A methionine on a helix of the Campylobacter acyl carrier protein sat amid the site addressed by this nanobody, with hydrophobic neighbours and charged residues around it. Everything described here, structures and outcomes alike, was computed, and nothing was measured.

Target: MDKKIAKFKDTIECDEPITPQTPLDSLAEWDSMGKISTIVMLADDYNHTLTYDELKELKVVGDILDLMNE

Starting nanobody: EVQLVESGGGLVQPGGSLTLSCAASGFSFSILTMAWYRQAPGKKRELVAGITSDGRTRYMDSVKGRFTISRDNAKNSVYLQMNSLRAEDTAVYYCATFIEYEDEYGEERLLLLWGQGTLVTVSS

Numbering runs sequentially along each chain and follows no antibody scheme. Initially, binder Leu47 and Arg58 lay against that methionine, Met33. Binder Tyr37, Phe98 and Trp114 covered target Ile36 and Val40, while CDR3 reached target Tyr52, Leu55 and Lys56.

## Round 1: Positions 52, 58 and 112

The binder mutations were Thr52 to Ile, Arg58 to Tyr and Leu112 to Tyr. In CDR2, Thr52 had no stable partner and Arg58 rested on target Met33; in CDR3, Leu112 grazed target Ile36 and Ile39.

Predicted affinity hardly moved, and the starting design remained the current lead. Ile52 met target Met33, Tyr58 hydrogen-bonded to target Glu13, and Tyr112 leaned on target Ile39. These contacts may simply have compensated for what the arginine had provided.

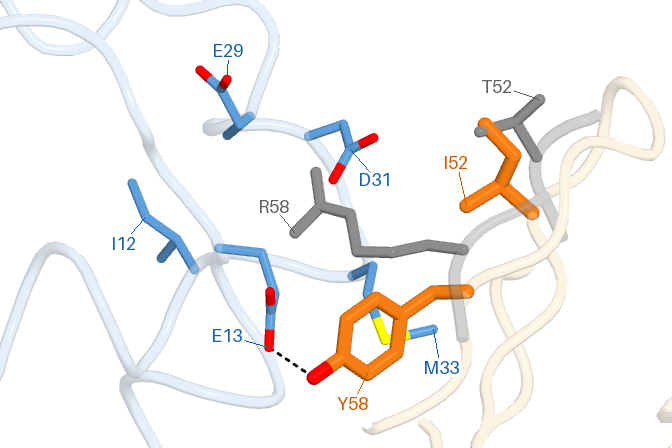
Binder Arg58 to Tyr and Thr52 to Ile, with old side chains gray, new ones orange and target residues, including Glu13 and Met33, blue. In every panel, a dashed line is a polar contact in that particular model; some don't hold up in repeat predictions, and the text doesn't count them.

## Round 2: Positions 50, 98 and 112

Binder Gly50 went to Phe, Phe98 to Trp and Leu112 to Phe. Gly50, in CDR2, had skimmed target Met33, while Phe98 pressed on target Ile36, which Leu112 only brushed.

The calculation disfavored the combination and could not place it reliably. Enlarging all three side chains may have crowded the target helix.

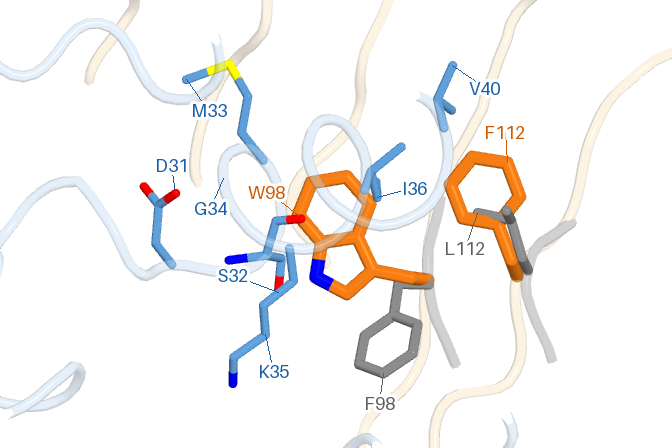
Binder Phe98 to Trp and Leu112 to Phe, overlaid on the earlier pose near target Met33, Ile36 and Val40.

## Round 3: Positions 52, 58 and 112

Next came binder Thr52 to Glu, Arg58 to Phe and Leu112 to Asn. Of the old residues, only Arg58 had a firm contact, with target Met33.

Predicted affinity fell. No dependable pose emerged, so contacts could not explain the loss.

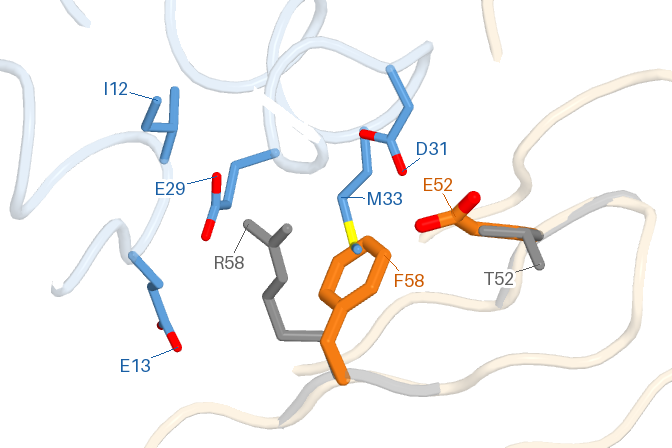
Binder Arg58 to Phe and Thr52 to Glu, overlaid on the earlier pose near target Glu13, Asp31 and Met33.

## Round 4: Positions 50 and 108

Binder Gly50 to Ile, beside target Met33, was paired with Glu108 to Leu. This CDR3 glutamate had hydrogen-bonded to target Tyr52 and formed a salt bridge with target Lys56.

The pair was expected to hurt, and its placement was uncertain. Leucine cannot make those polar bonds, but bulk at position 50 could equally have been responsible.

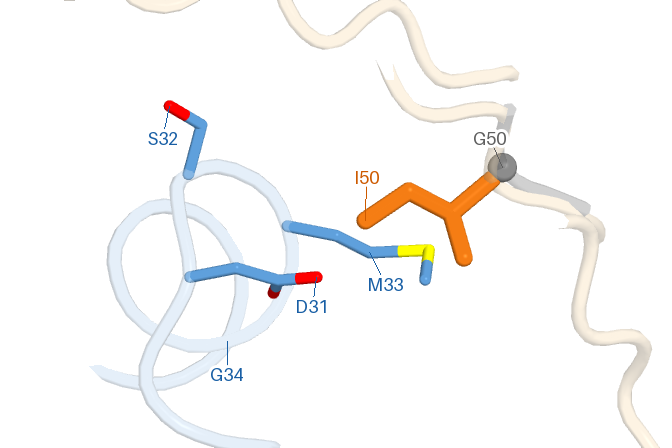
Binder Gly50 to Ile, overlaid on the earlier pose near target Ser32, Met33 and Gly34.

## Round 5: Positions 50 and 110

Binder Gly50 to Ile was now combined with Leu110 to Ser. Leu110, in CDR3, had lain against target Tyr52 and Leu55.

Predicted affinity fell, again without a trustworthy pose. Every variant replacing Gly50 had fared poorly, suggesting little room beside target Met33, although none tested that position alone.

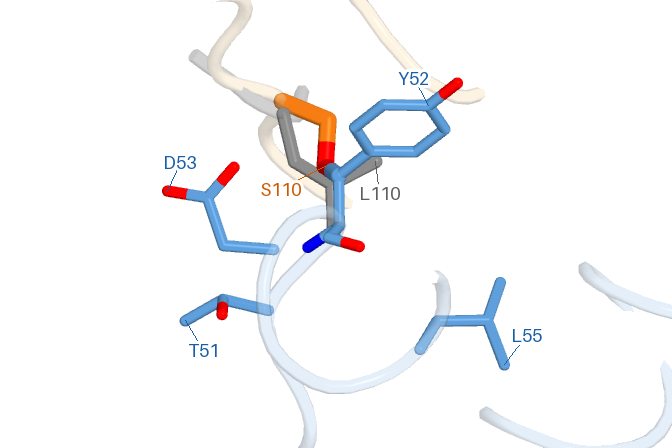
Binder Leu110 to Ser, with target Tyr52 and Leu55.

## Round 6: Positions 58, 59 and 108

This round changed binder Arg58 to Gly, Tyr59 to Trp and Glu108 to Arg. Their respective target partners had been Met33, Glu13 (faintly), and Tyr52 with Lys56.

The calculation was essentially indifferent, so the current lead stood. Gly58 and Trp59 made only glancing contacts, Arg108 stayed against target Tyr52 without the former polar bonds, and binder Thr33 reached target Ile36. The Glu108 salt bridge therefore seemed dispensable.

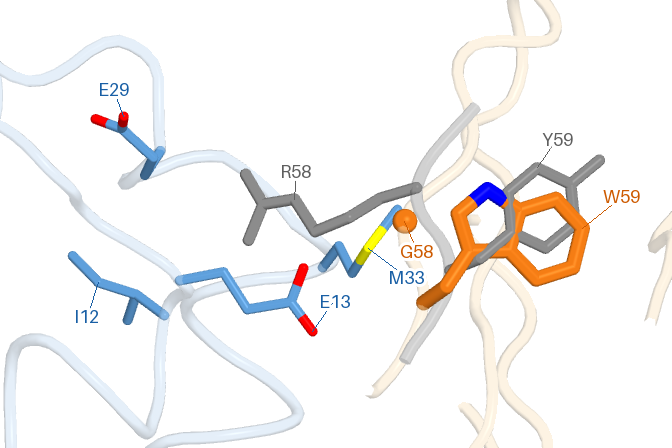
Binder Arg58 to Gly and Tyr59 to Trp, with target Glu13 and Met33.

## Round 7: Positions 109 and 112

Binder Arg109 to Tyr and Leu112 to Phe altered residues that had just reached the target, the former at Tyr52 and the latter at Ile36 and Ile39.

Predicted affinity stayed about level, and neither mutation was kept. Tyr109 remained peripheral, while Phe112 settled against target Ile36, Ile39 and Val40. Extra hydrophobic contact here apparently offered little.

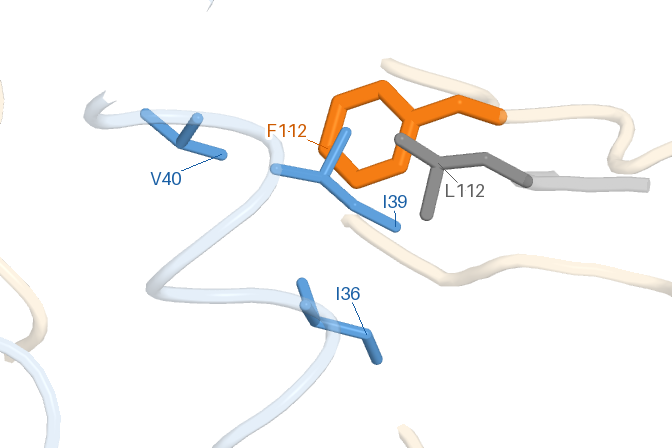
Binder Leu112 to Phe, with target Ile36, Ile39 and Val40.

## Round 8: Positions 33 and 98

The binder mutations were Thr33 to Ala in CDR1 and Phe98 to Leu in CDR3. The old side chains had rested on target Ser32 and Ile36, respectively.

The modelled interface improved, making this the current lead. Ala33 touched target Ser32 and Met33, Leu98 spanned target Ile36 and Ile39, and binder Arg58 hydrogen-bonded to the backbone of target Glu29. Smaller side chains probably let the helix sit more snugly, though their contributions were not separated.

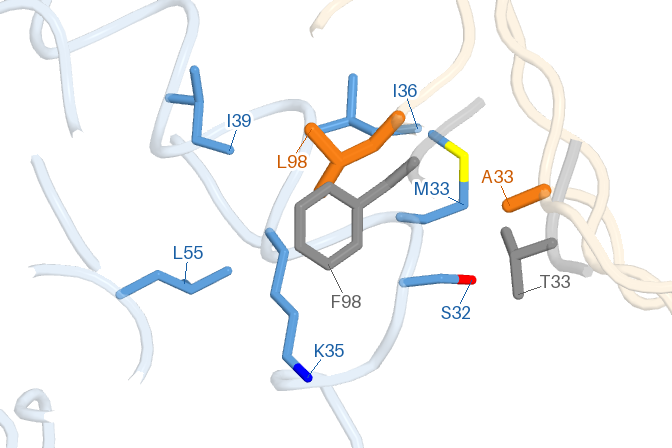
Binder Phe98 to Leu and Thr33 to Ala, with target Ser32, Met33, Ile36 and Ile39.

## Round 9: Positions 57 and 109

Binder Thr57 to Ile accompanied Arg109 to Gln. Thr57, in CDR2, had no lasting target contact, and Arg109 only skirted target Tyr52.

The calculation favored the pair, and both were carried forward. Neither new residue engaged the target any more than before, leaving the gain unexplained.

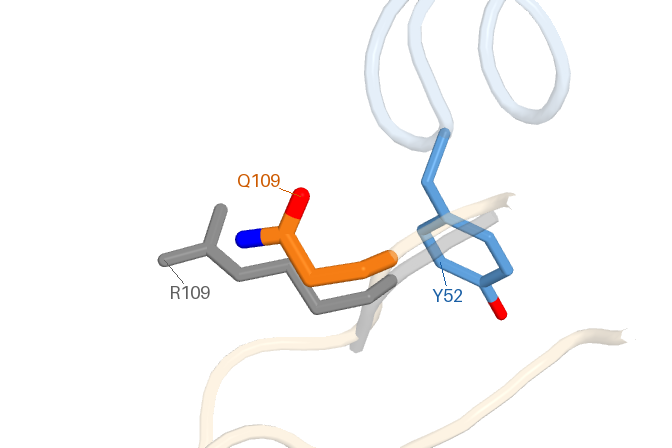
Binder Arg109 to Gln, with target Tyr52.

## Round 10: Positions 30, 105 and 110

Binder Ser30 went to Arg, Tyr105 to Asp and Leu110 to Glu. Only Leu110 had consistently touched the target, at Thr51, Tyr52 and Leu55.

Predicted affinity rose, and all three entered the current lead. Glu110 formed a salt bridge with target Lys35, and the backbone of binder Leu32 hydrogen-bonded to target Ser32. Binder Leu98 exchanged target Ile39 for Ser32 and Lys35, while binder Glu100 and Glu108 lost their packing against target Tyr52. The new charge pair plausibly drew CDR3 toward the lysine, although this round did not isolate it.

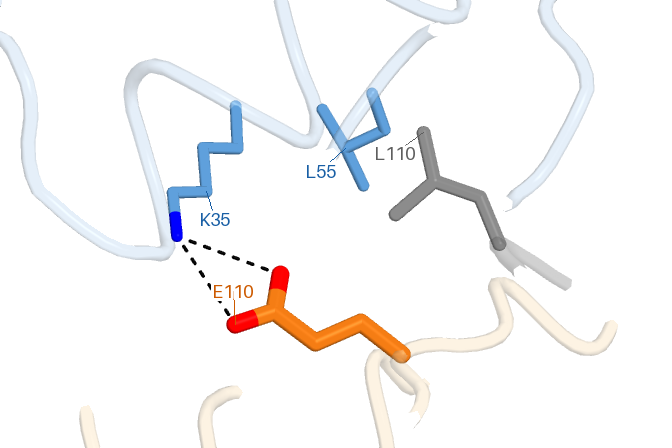
Binder Leu110 to Glu near target Lys35 and Leu55, with the old binder overlaid on the new pose.

## Round 11: Positions 110 and 112

Binder Glu110 to Leu came with Leu112 to Val. The glutamate had paired with target Lys35, and Leu112 by now sat against target Ile36 and Ile39.

Predicted affinity fell sharply. Leu110 returned to target Tyr52 and Leu55, while binder Leu98 lost target Lys35 and binder Leu111 lost target Tyr52. Since Val112 kept its predecessor's partners, the missing salt bridge was the likelier cause.

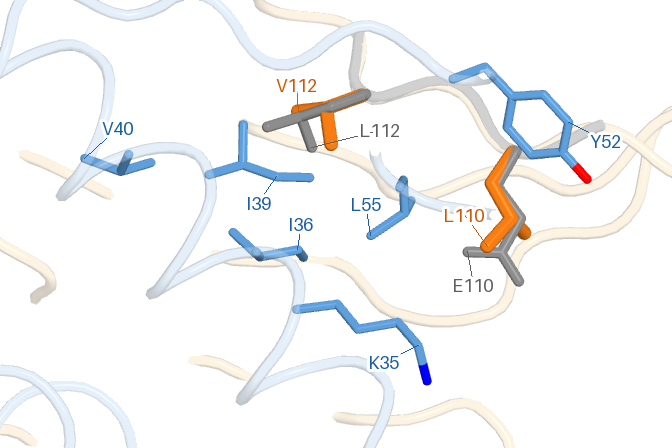
Binder Glu110 to Leu and Leu112 to Val, with target Lys35, Ile36, Ile39 and Tyr52.

## Round 12: Positions 53 and 101

Binder Ser53 to Asp in CDR2 and Tyr101 to Ile in CDR3 replaced residues with no persistent target partner.

This variant was favored by the calculation and became the current lead. The new residues also lacked stable contacts, so the interface offered no direct explanation.

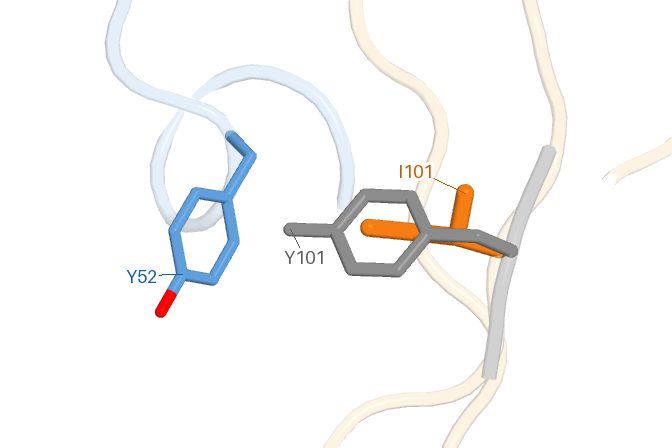
Binder Tyr101 to Ile, with target Tyr52.

## Round 13: Positions 51 and 110

Binder Ile51 went to Leu and Glu110 to Lys. Ile51 had brushed target Met33, while Glu110 lay along target Lys35 and paired with its charge.

The modelled interface deteriorated severely. Leu51 stayed marginal, but Lys110 lay on target Tyr52, close to the like charge of target Lys56. Binder Leu32 and Ala33 lost their hold around target Ser32 and Met33. The charge reversal probably replaced attraction with repulsion and unsettled CDR1 too.

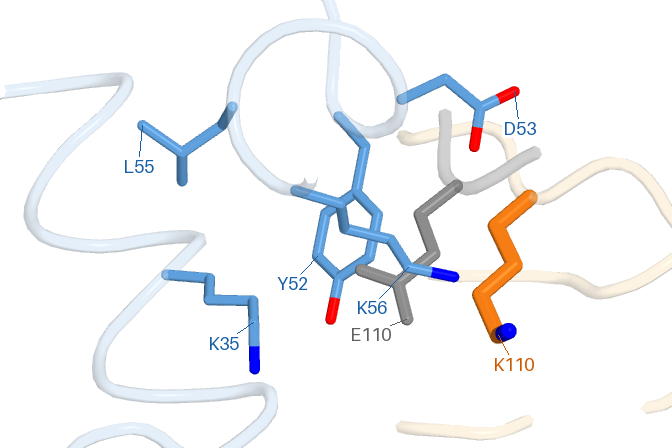
Binder Glu110 to Lys, with target Lys35, Tyr52 and Lys56.

## Round 14: Positions 98 and 110

Binder Leu98 to Tyr was combined with Glu110 to Leu. Both old residues had contacted target Lys35, and Leu98 also met target Ser32 and Ile36.

The calculation strongly disfavored this pair. Tyr98 retained those partners, but Leu110 only grazed target Tyr52 and Leu55. Binder Leu32 lost its hydrogen bond, though binder Arg58 gained one to the backbone of target Ile12. Loss of the salt bridge again seemed important, perhaps compounded by bulk at position 98.

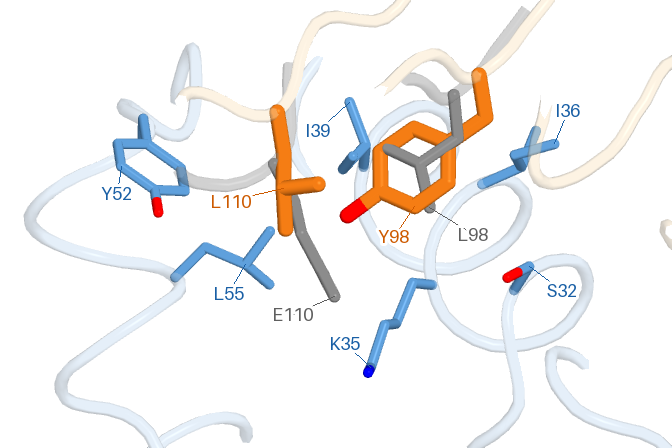
Binder Leu98 to Tyr and Glu110 to Leu, with target Ser32, Lys35, Ile36 and Tyr52.

## Round 15: Positions 33 and 58

Binder Ala33 went to Glu and Arg58 to Tyr. Both had touched target Met33; Ala33 also met target Ser32, and Arg58 by now formed a salt bridge with target Asp31.

Predicted affinity fell steeply. Glu33 hydrogen-bonded to target Ser32, Tyr58 to target Glu13, and binder Tyr37 to target Ser37. However, the Arg58 salt bridge and Leu32 backbone bond vanished, binder Ala35 and Thr52 left target Met33, and binder Lys44 approached target Lys7. The new hydrogen bonds apparently could not repay the poorer packing and charge pairing.

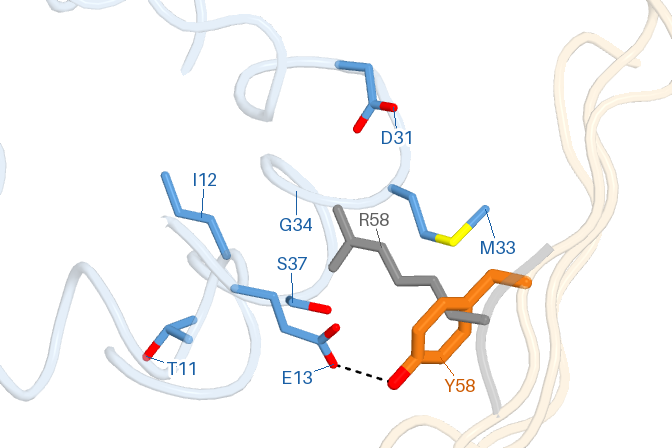
Binder Arg58 to Tyr, with target Glu13, Asp31 and Met33.

## Round 16: Positions 33, 98 and 101

Binder Ala33 to Thr, Leu98 to Phe and Ile101 to Tyr restored starting residues. Ala33 and Leu98 had together covered target Ser32, Met33, Lys35 and Ile36; Ile101 had no regular partner.

These reversions were expected to hurt greatly. Thr33 hydrogen-bonded to target Ser32 and Phe98 reached target Tyr52, but packing on target Met33 and Lys35 thinned, and the Leu32 backbone bond disappeared. As round 8 had suggested, larger residues at 33 and 98 probably held the helix away.

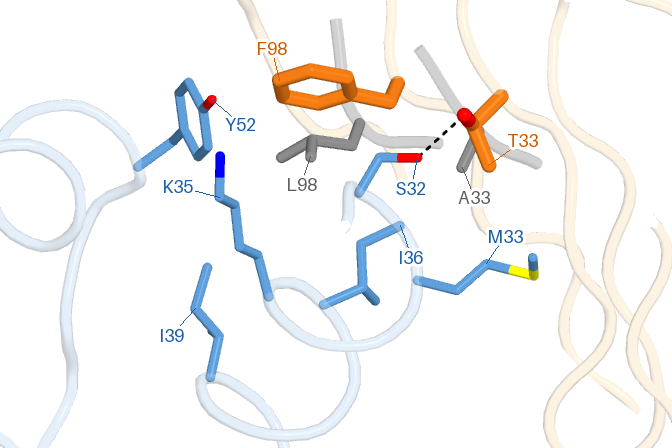
Binder Leu98 to Phe and Ala33 to Thr, with target Ser32, Met33, Lys35, Ile36 and Tyr52.

## What the target wants

The best design was that of round 12, with predicted affinity far above the start. It combined the mutations of rounds 8, 9, 10 and 12.

Final nanobody: EVQLVESGGGLVQPGGSLTLSCAASGFSFRILAMAWYRQAPGKKRELVAGITDDGRIRYMDSVKGRFTISRDNAKNSVYLQMNSLRAEDTAVYYCATLIEIEDEDGEEQELLLWGQGTLVTVSS

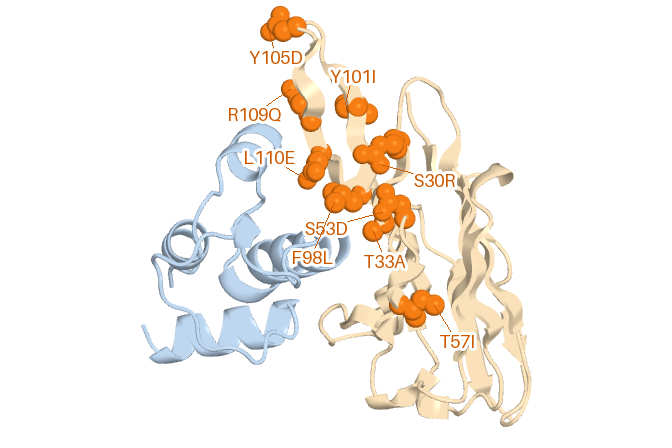
The final complex, with the target pale blue, the binder pale orange and side chains differing from the start as orange spheres.

The predictions favored a close fit to the target helix running from Ser32 through Val40. On the binder, that meant a small Ala33, an aliphatic Leu98 and a Leu32 backbone within hydrogen-bonding reach of target Ser32. Binder Ala33, Ala35, Leu47, Thr52 and Arg58 surrounded target Met33, while binder Tyr37, Leu112 and Trp114 supplied hydrophobic cover for target Ile36, Ile39 and Val40.

Around this core, they favored complementary charges. The best supported was binder Glu110 against target Lys35: every variant that removed it lost much predicted affinity, although each carried another mutation. The final model also paired binder Arg56 and Arg58 with target Asp31, binder Lys44 and Arg45 with target Asp45 and Asp44, respectively, and binder Glu107 with target Lys56.

The calculation disfavored combinations that placed bulk at binder position 50, larger polar residues at 33, aromatics at 98, or leucine or lysine instead of Glu110. Aromatics at 112 brought no evident benefit, and added hydrogen bonds did not rescue designs that loosened the fit around target Met33.